# Substitutions in a nanobody against a ChrR-like cupin

The target is a bacterial ChrR-like cupin domain-containing protein. The nanobody's site on it consists mostly of loops, with several strands and a short helix.

Target sequence: MSKHAVKYWNVLSESSRNRWQALEQTNGMIEQVTLSKDDATGEYTRLTRFKSGADTSSFGSDRHPYPEEIFIISGRLYDQTNKAWLEQGHYANRLPGEAHGPFFCEQECIVLEISTSKTL

Starting nanobody: AVQLQASGGGFVQPGGSLRLSCAASGFPVKIKGVGWFRQAPGKEREFVSAISAIYSTTYYADSVKGRFTISRDNSKNTVYLQMNSLRAEDTATYYCARLQSSFGQRYDGEDDYDVWGQGTQVTVSS

Folding the sequences together gives this model.
Amino acid sequence: MSKHAVKYWNVLSESSRNRWQALEQTNGMIEQVTLSKDDATGEYTRLTRFKSGADTSSFGSDRHPYPEEIFIISGRLYDQTNKAWLEQGHYANRLPGEAHGPFFCEQECIVLEISTSKTL
Amino acid sequence: AVQLQASGGGFVQPGGSLRLSCAASGFPVKIKGVGWFRQAPGKEREFVSAISAIYSTTYYADSVKGRFTISRDNSKNTVYLQMNSLRAEDTATYYCARLQSSFGQRYDGEDDYDVWGQGTQVTVSS
């Protein structure tokens, strides 16, 4: 069993708002909720909310040694490294080491992020 | 020039304490996390502890949990590893390293880190 079982959960519902956590150093502009995680492997499925006007320029670009799939659930997000707007319905599979961000958005953007890997 | 400088190692008796410091330059420790690894002679380097930047979460290897405490001082751009109840098995060269990703949630593999400091020796013996 890699990730914990979760019954049907409307994570975007108003009753779920308190499950979202603001990320430190983002001035409350980025919130995240983990949908499932395997603590042994580090595999995760999470949603990230970029509030209206969010801008991660102070963090620079990001990269990691494991793959991450993303899907834009709503809104759109600008990726400065790749010089592209990612809009609702956009999908990407970020390969290990691939640079992305910093990001900004004008309206709220919600992104599904999935990492499945062979991390020991 | 991103650099990490580990210090604070030394000789200590079993049951004693030491505090290691990892001074960072070229990046803020509030933006990129820092981890500690150790390597005993003839052994593979192993994860000890990490502190994430953006989640403000601390992580520990099972072997040190309850005895070691990692902390961050943003004003000094330094991460500390307080090591209590030291044992002979803790004898190793300790290395600090920078987490590659600010937004990542993986921390215990060597490949999660992109910049490594020089080591500081910790020796626990009677």

All structures and outcomes are computed rather than measured, with a model scoring each interface. Numbering is sequential along each chain. Residues belong to the nanobody unless marked as the target's. Each variant is compared with the working design, initially the starting nanobody.

## I54L+R106G+D111G

Q: In CDR2, I54 meets target L23, E24 and F59. In CDR3, R106 hydrogen-bonds to target G42 and S115, and D111 touches target P65. How do leucine and two glycines fare?

A: The variant scores far below the start. Its placement is too uncertain to read contacts from, though the glycines may remove anchors and loosen CDR3.

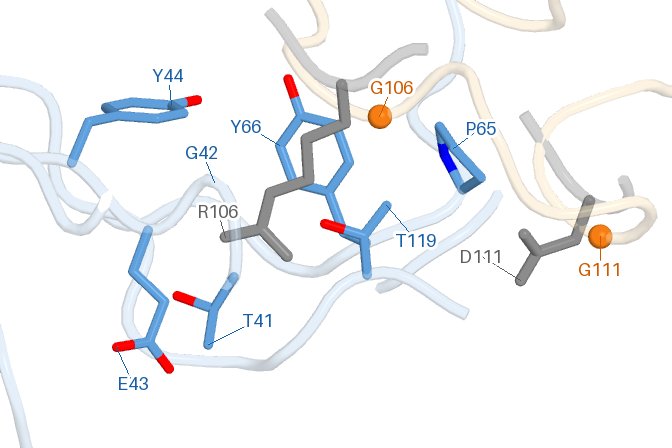
R106G+D111G is shown near target G42, P65 and Y66, with old side chains gray, new ones orange and target residues blue. These views use one predicted model apiece and draw its polar contacts as dashes; the text goes by what most predictions agree on, which may be fewer bonds.

## V29H+G104S

Q: V29 in CDR1 has no steady contact, and G104 in CDR3 grazes target D62 and Y66. What do polar replacements do?

A: Scoring above the start, this becomes the working design. H29 rests against target F59 and G60, and S104 hydrogen-bonds to target Y66. Either may help by engaging an underused position.

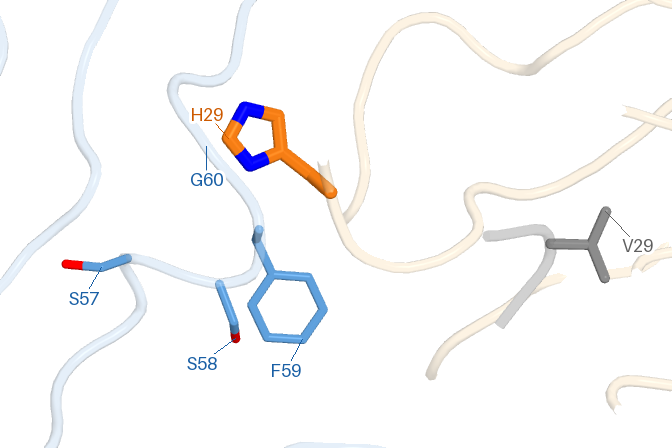
V29H appears beside target F59 and G60, with the old binder overlaid on the new pose.

## I31Q+S101G

Q: I31 in CDR1 skims target Q25, while S101 in CDR3 hydrogen-bonds to target D62. What follows from glutamine and glycine?

A: The pair scores below the working design. Q31 takes over H29's contacts with target F59 and G60, and G101 bonds to target R63 backbone to backbone. Losing serine's hydroxyl or displacing H29 may outweigh these gains.

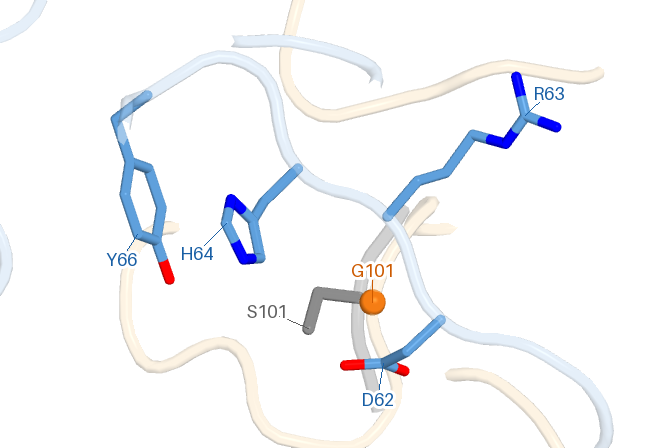
S101G is drawn with target D62, R63 and H64.

## I54T+T58S+D112E

Q: I54 lies against target L23, E24 and F59, T58 in CDR2 lacks a steady partner, and D112 in CDR3 brushes target P65. How does this combination score?

A: It scores above the working design and replaces it. T54 retains target F59 and the backbone bond to target E24, while S58 stays unengaged. E112 settles against target P65, so its extra reach may contribute.

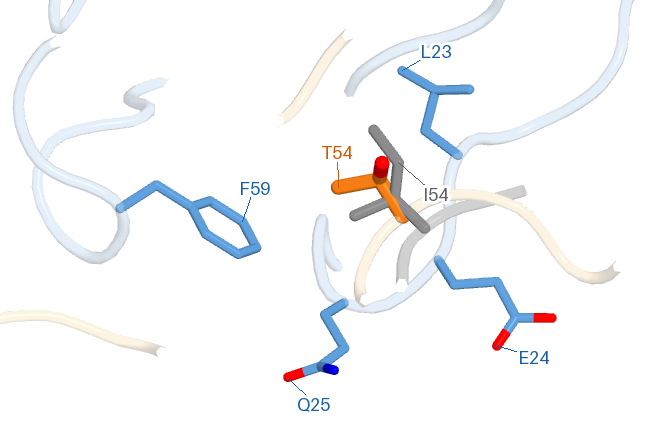
I54T is shown with target L23, E24 and F59.

## S101R+D111Y+E112D

Q: S101 bonds to target D62, D111 forms a salt bridge with target K118, and E112 touches target P65. What happens when all three change?

A: The score falls far below the working design's. R101 pairs with target E68 but approaches positively charged target R46, Y111 loses the salt bridge, and D112 scarcely reaches the surface. Repulsion and lost contacts could both matter.

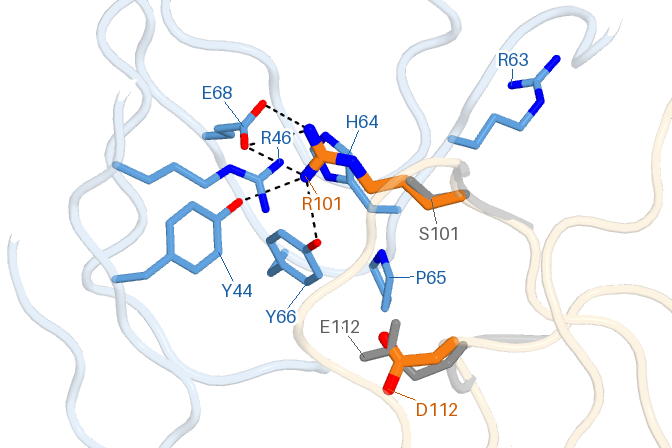
S101R+E112D appears among target R46, P65 and E68.

## D111E+E112D

Q: Both acids touch target P65, and D111 also pairs with target K118. Does swapping them matter?

A: The swap scores below the working design. E111 keeps target P65 but loses the salt bridge, and D112 makes only glancing contact. Net charge is unchanged, suggesting that carboxylate placement matters.

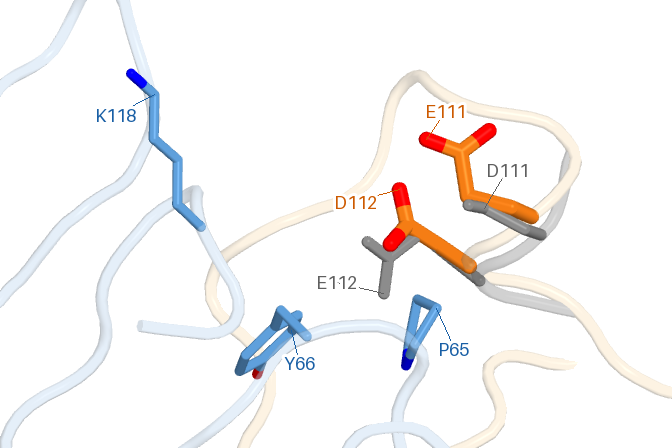
D111E+E112D is drawn beside target P65, Y66 and K118.

## Y55S+R106T

Q: Y55 in CDR2 touches target L23 and hydrogen-bonds to target Q32; R106 bonds to target G42, S115 and T116. How do small hydroxyl side chains compare?

A: They score below the working design. Both lose those bonds and only skim the target, probably because they are too short.

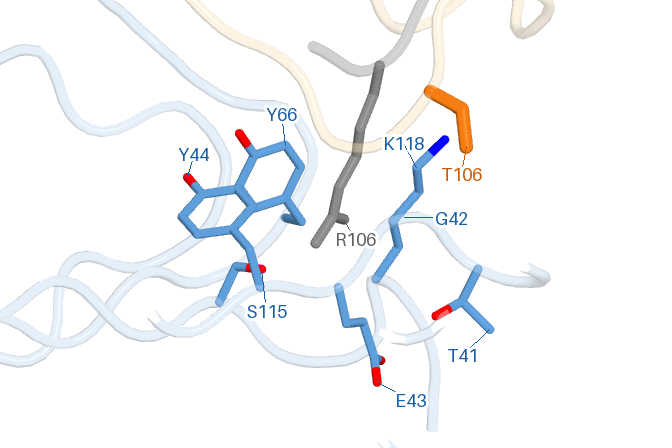
R106T is shown near target T41, G42 and S115.

## S56P+S102I

Q: S56 in CDR2 grazes target E24, and S102 in CDR3 meets target F59 and D62. What do nonpolar replacements bring?

A: This variant scores above the working design and is carried forward. P56 touches target Q21, while I102 lies against target T56 and F59 and keeps its backbone bond to target D62. Burying more nonpolar surface is a plausible reason.

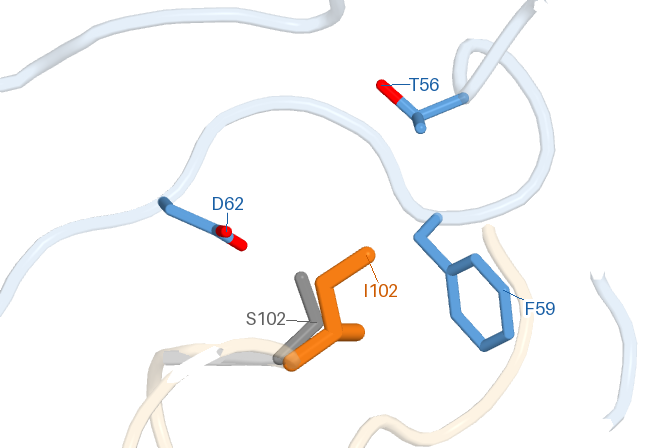
S102I appears with target T56, F59 and D62.

## H29V+P56S+I102S

Q: H29 covers target S58 to G60, P56 meets target Q21, and I102 meets target T56 and F59. What does restoring the starting residues do?

A: The reversion scores below the working design. V29 disengages, S56 leaves target Q21 and S102 leaves target T56. K30 also loses its backbone bond to target S58, so the cost may be spread across several loops.

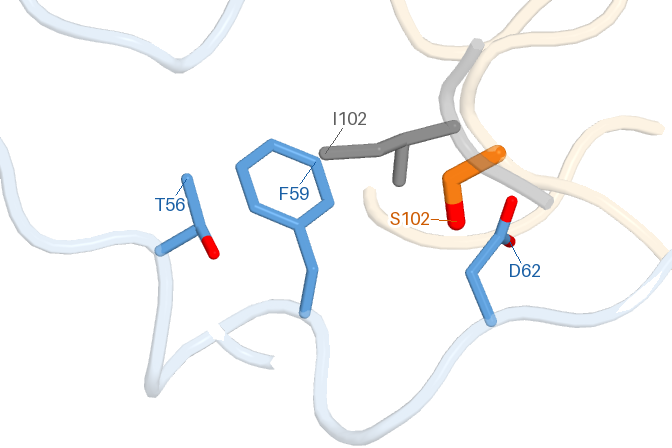
I102S is drawn with target T56, F59 and D62.

## K30T+R106L

Q: K30 in CDR1 meets target S58 and F59; R106 bonds to target G42 and S115 and leans on target Y66. Where do threonine and leucine land?

A: They score far below the working design. T30 keeps the backbone bond to target S58, but L106 touches only target G42. Leucine's side chain cannot hydrogen-bond, which may explain part of the drop.

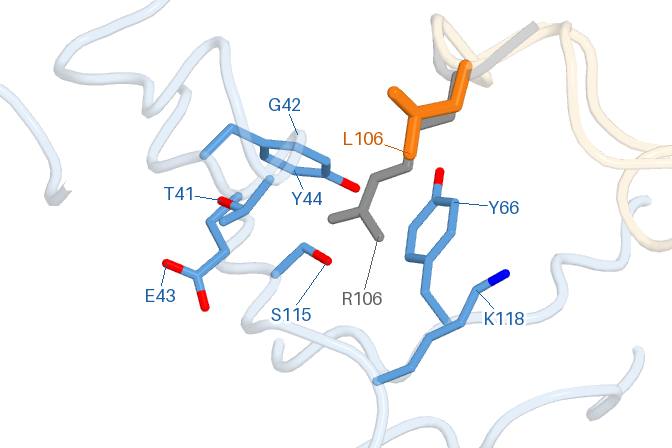
R106L is shown among target G42, Y66 and S115.

## S101R+R106K

Q: S101 hydrogen-bonds to target D62, and R106 to target G42 and S115. How do these basic replacements fare?

A: The result is a score below the working design's. R101 bridges to target E68 but sits near target R46 and R94, which may repel it. K106 merely brushes target T41, suggesting that charge alone cannot replace arginine's branched hydrogen-bonding group.

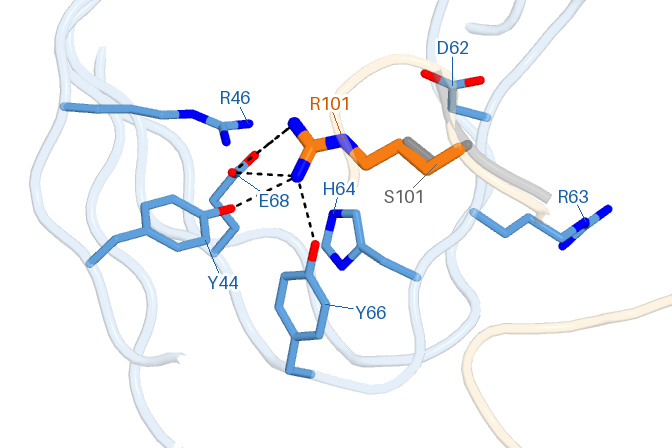
S101R appears near target R46, D62 and E68.

## Q100E+R106L

Q: Q100 in CDR3 lies along target R63 and H64, while R106 spans target G42, Y66 and S115. What comes of glutamate and leucine?

A: Together they score below the working design. E100 preserves glutamine's contacts. L106 touches target G42, Y66 and K118 without hydrogen bonds, so packing alone seems insufficient here.

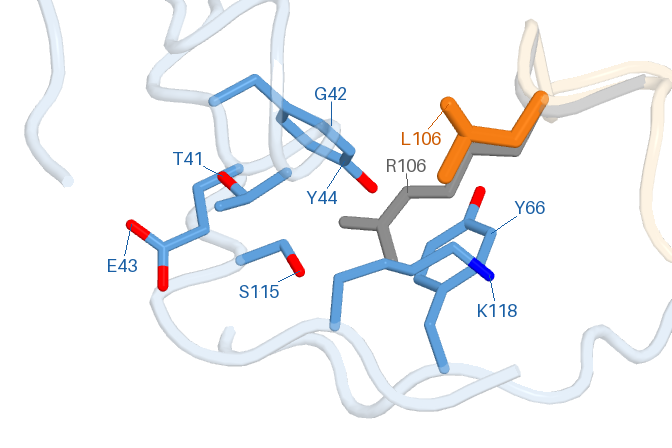
R106L is drawn with target G42, Y66 and K118.

## P56E+E112W

Q: P56 touches target Q21, and E112 touches target P65 and Y66. What do an acid and a large aromatic do?

A: The variant scores below the working design. W112 keeps the same partners, whereas E56 trades target Q21 for target E24, where the like charges probably repel.

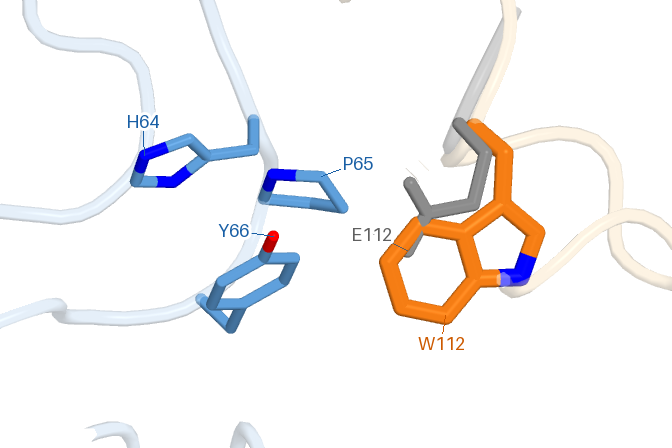
E112W is shown beside target H64, P65 and Y66.

## K32R+R106N

Q: K32 in CDR1 bonds to the backbone of target F59 and S61, and R106 to target G42 and S115. How do other hydrogen-bond donors compare?

A: These score far below the working design. R32 gains a salt bridge with target D62 but leaves target F59. N106 keeps target G42 yet misses target Y66 and S115, apparently for lack of reach.

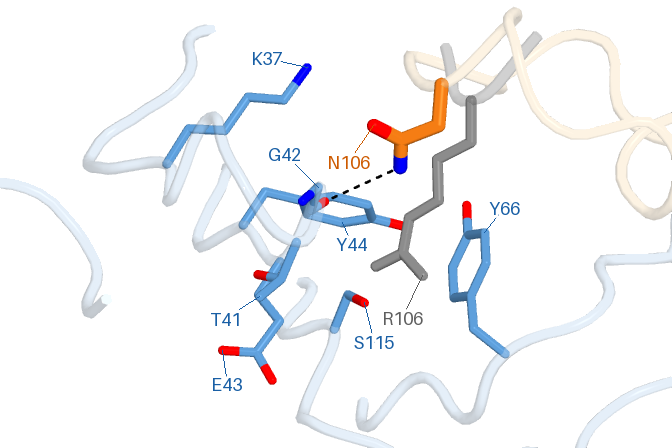
R106N appears with target G42, Y66 and S115.

## T54I+I102L+E112D

Q: T54 and I102 both touch target F59, and E112 meets target P65 and Y66. What effect do these substitutions have?

A: The variant scores about level with the working design, which stays. I54 adds target L23, L102 keeps isoleucine's contacts, and D112 largely withdraws. The changes may each be tolerated or may offset one another.

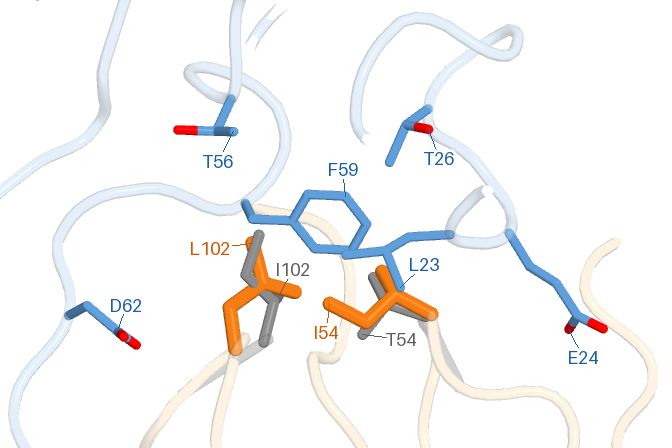
T54I+I102L is drawn with target L23, T56 and F59.

## H29W+A53G+Y55T

Q: H29 covers target S58 to G60, A53 in CDR2 meets target Q25 and F59, and Y55 meets target L23 and Q32. What does resizing them do?

A: It puts the score far below the working design's. W29 retains only target S58, G53 keeps only its backbone bond to target Q25, and T55 loses target Q32. Poorer packing around target F59 and L23 is a likely cause.

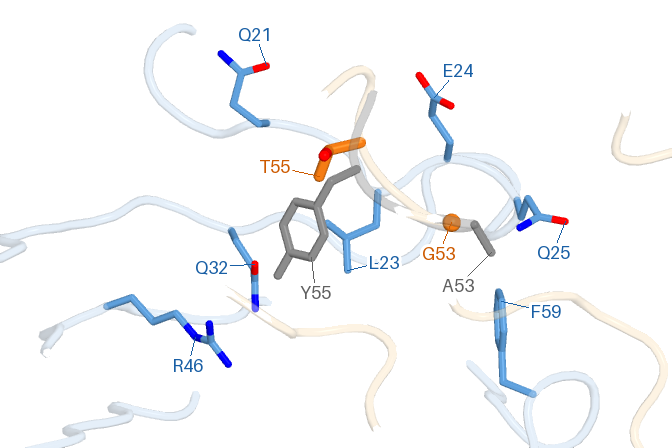
A53G+Y55T is shown near target L23, Q25, Q32 and F59.

## V29H+I54T+S56P+T58S+S102I+G104S+D112E

The best design overall is the one reached with S56P+S102I. It scores far above the start, and its interface is predicted with confidence.

Final sequence: AVQLQASGGGFVQPGGSLRLSCAASGFPHKIKGVGWFRQAPGKEREFVSAISATYPTSYYADSVKGRFTISRDNSKNTVYLQMNSLRAEDTATYYCARLQSIFSQRYDGEDEYDVWGQGTQVTVSS

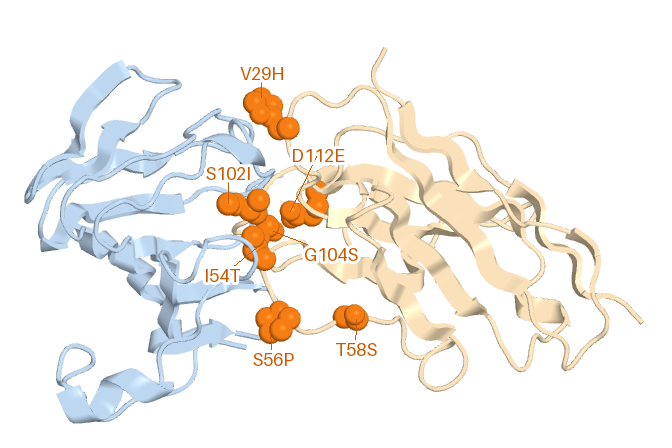
The whole complex shows the target in pale blue and the nanobody in pale orange, with changed side chains as orange spheres.

## What this target wants

Because substitutions come in groups, preferences at single positions are inferences. The predictions favor surrounding target F59 with H29, K30, K32, A53, threonine or isoleucine at 54, and a branched hydrophobic residue at 102. They also favor long side chains that both pack and hydrogen-bond: Y55 at target L23 and Q32, and R106 at target G42, Y66 and S115.

Small hydroxyl residues at 101 and 104 suit target D62 and Y66, and aspartate at 111 suits target K118. Nanobody F103, never varied, contacts target L23, F50 and F103.

The predictions argue against replacing R106, shrinking Y55, putting arginine at 101 near target R46, or placing an acid at 56 beside target E24.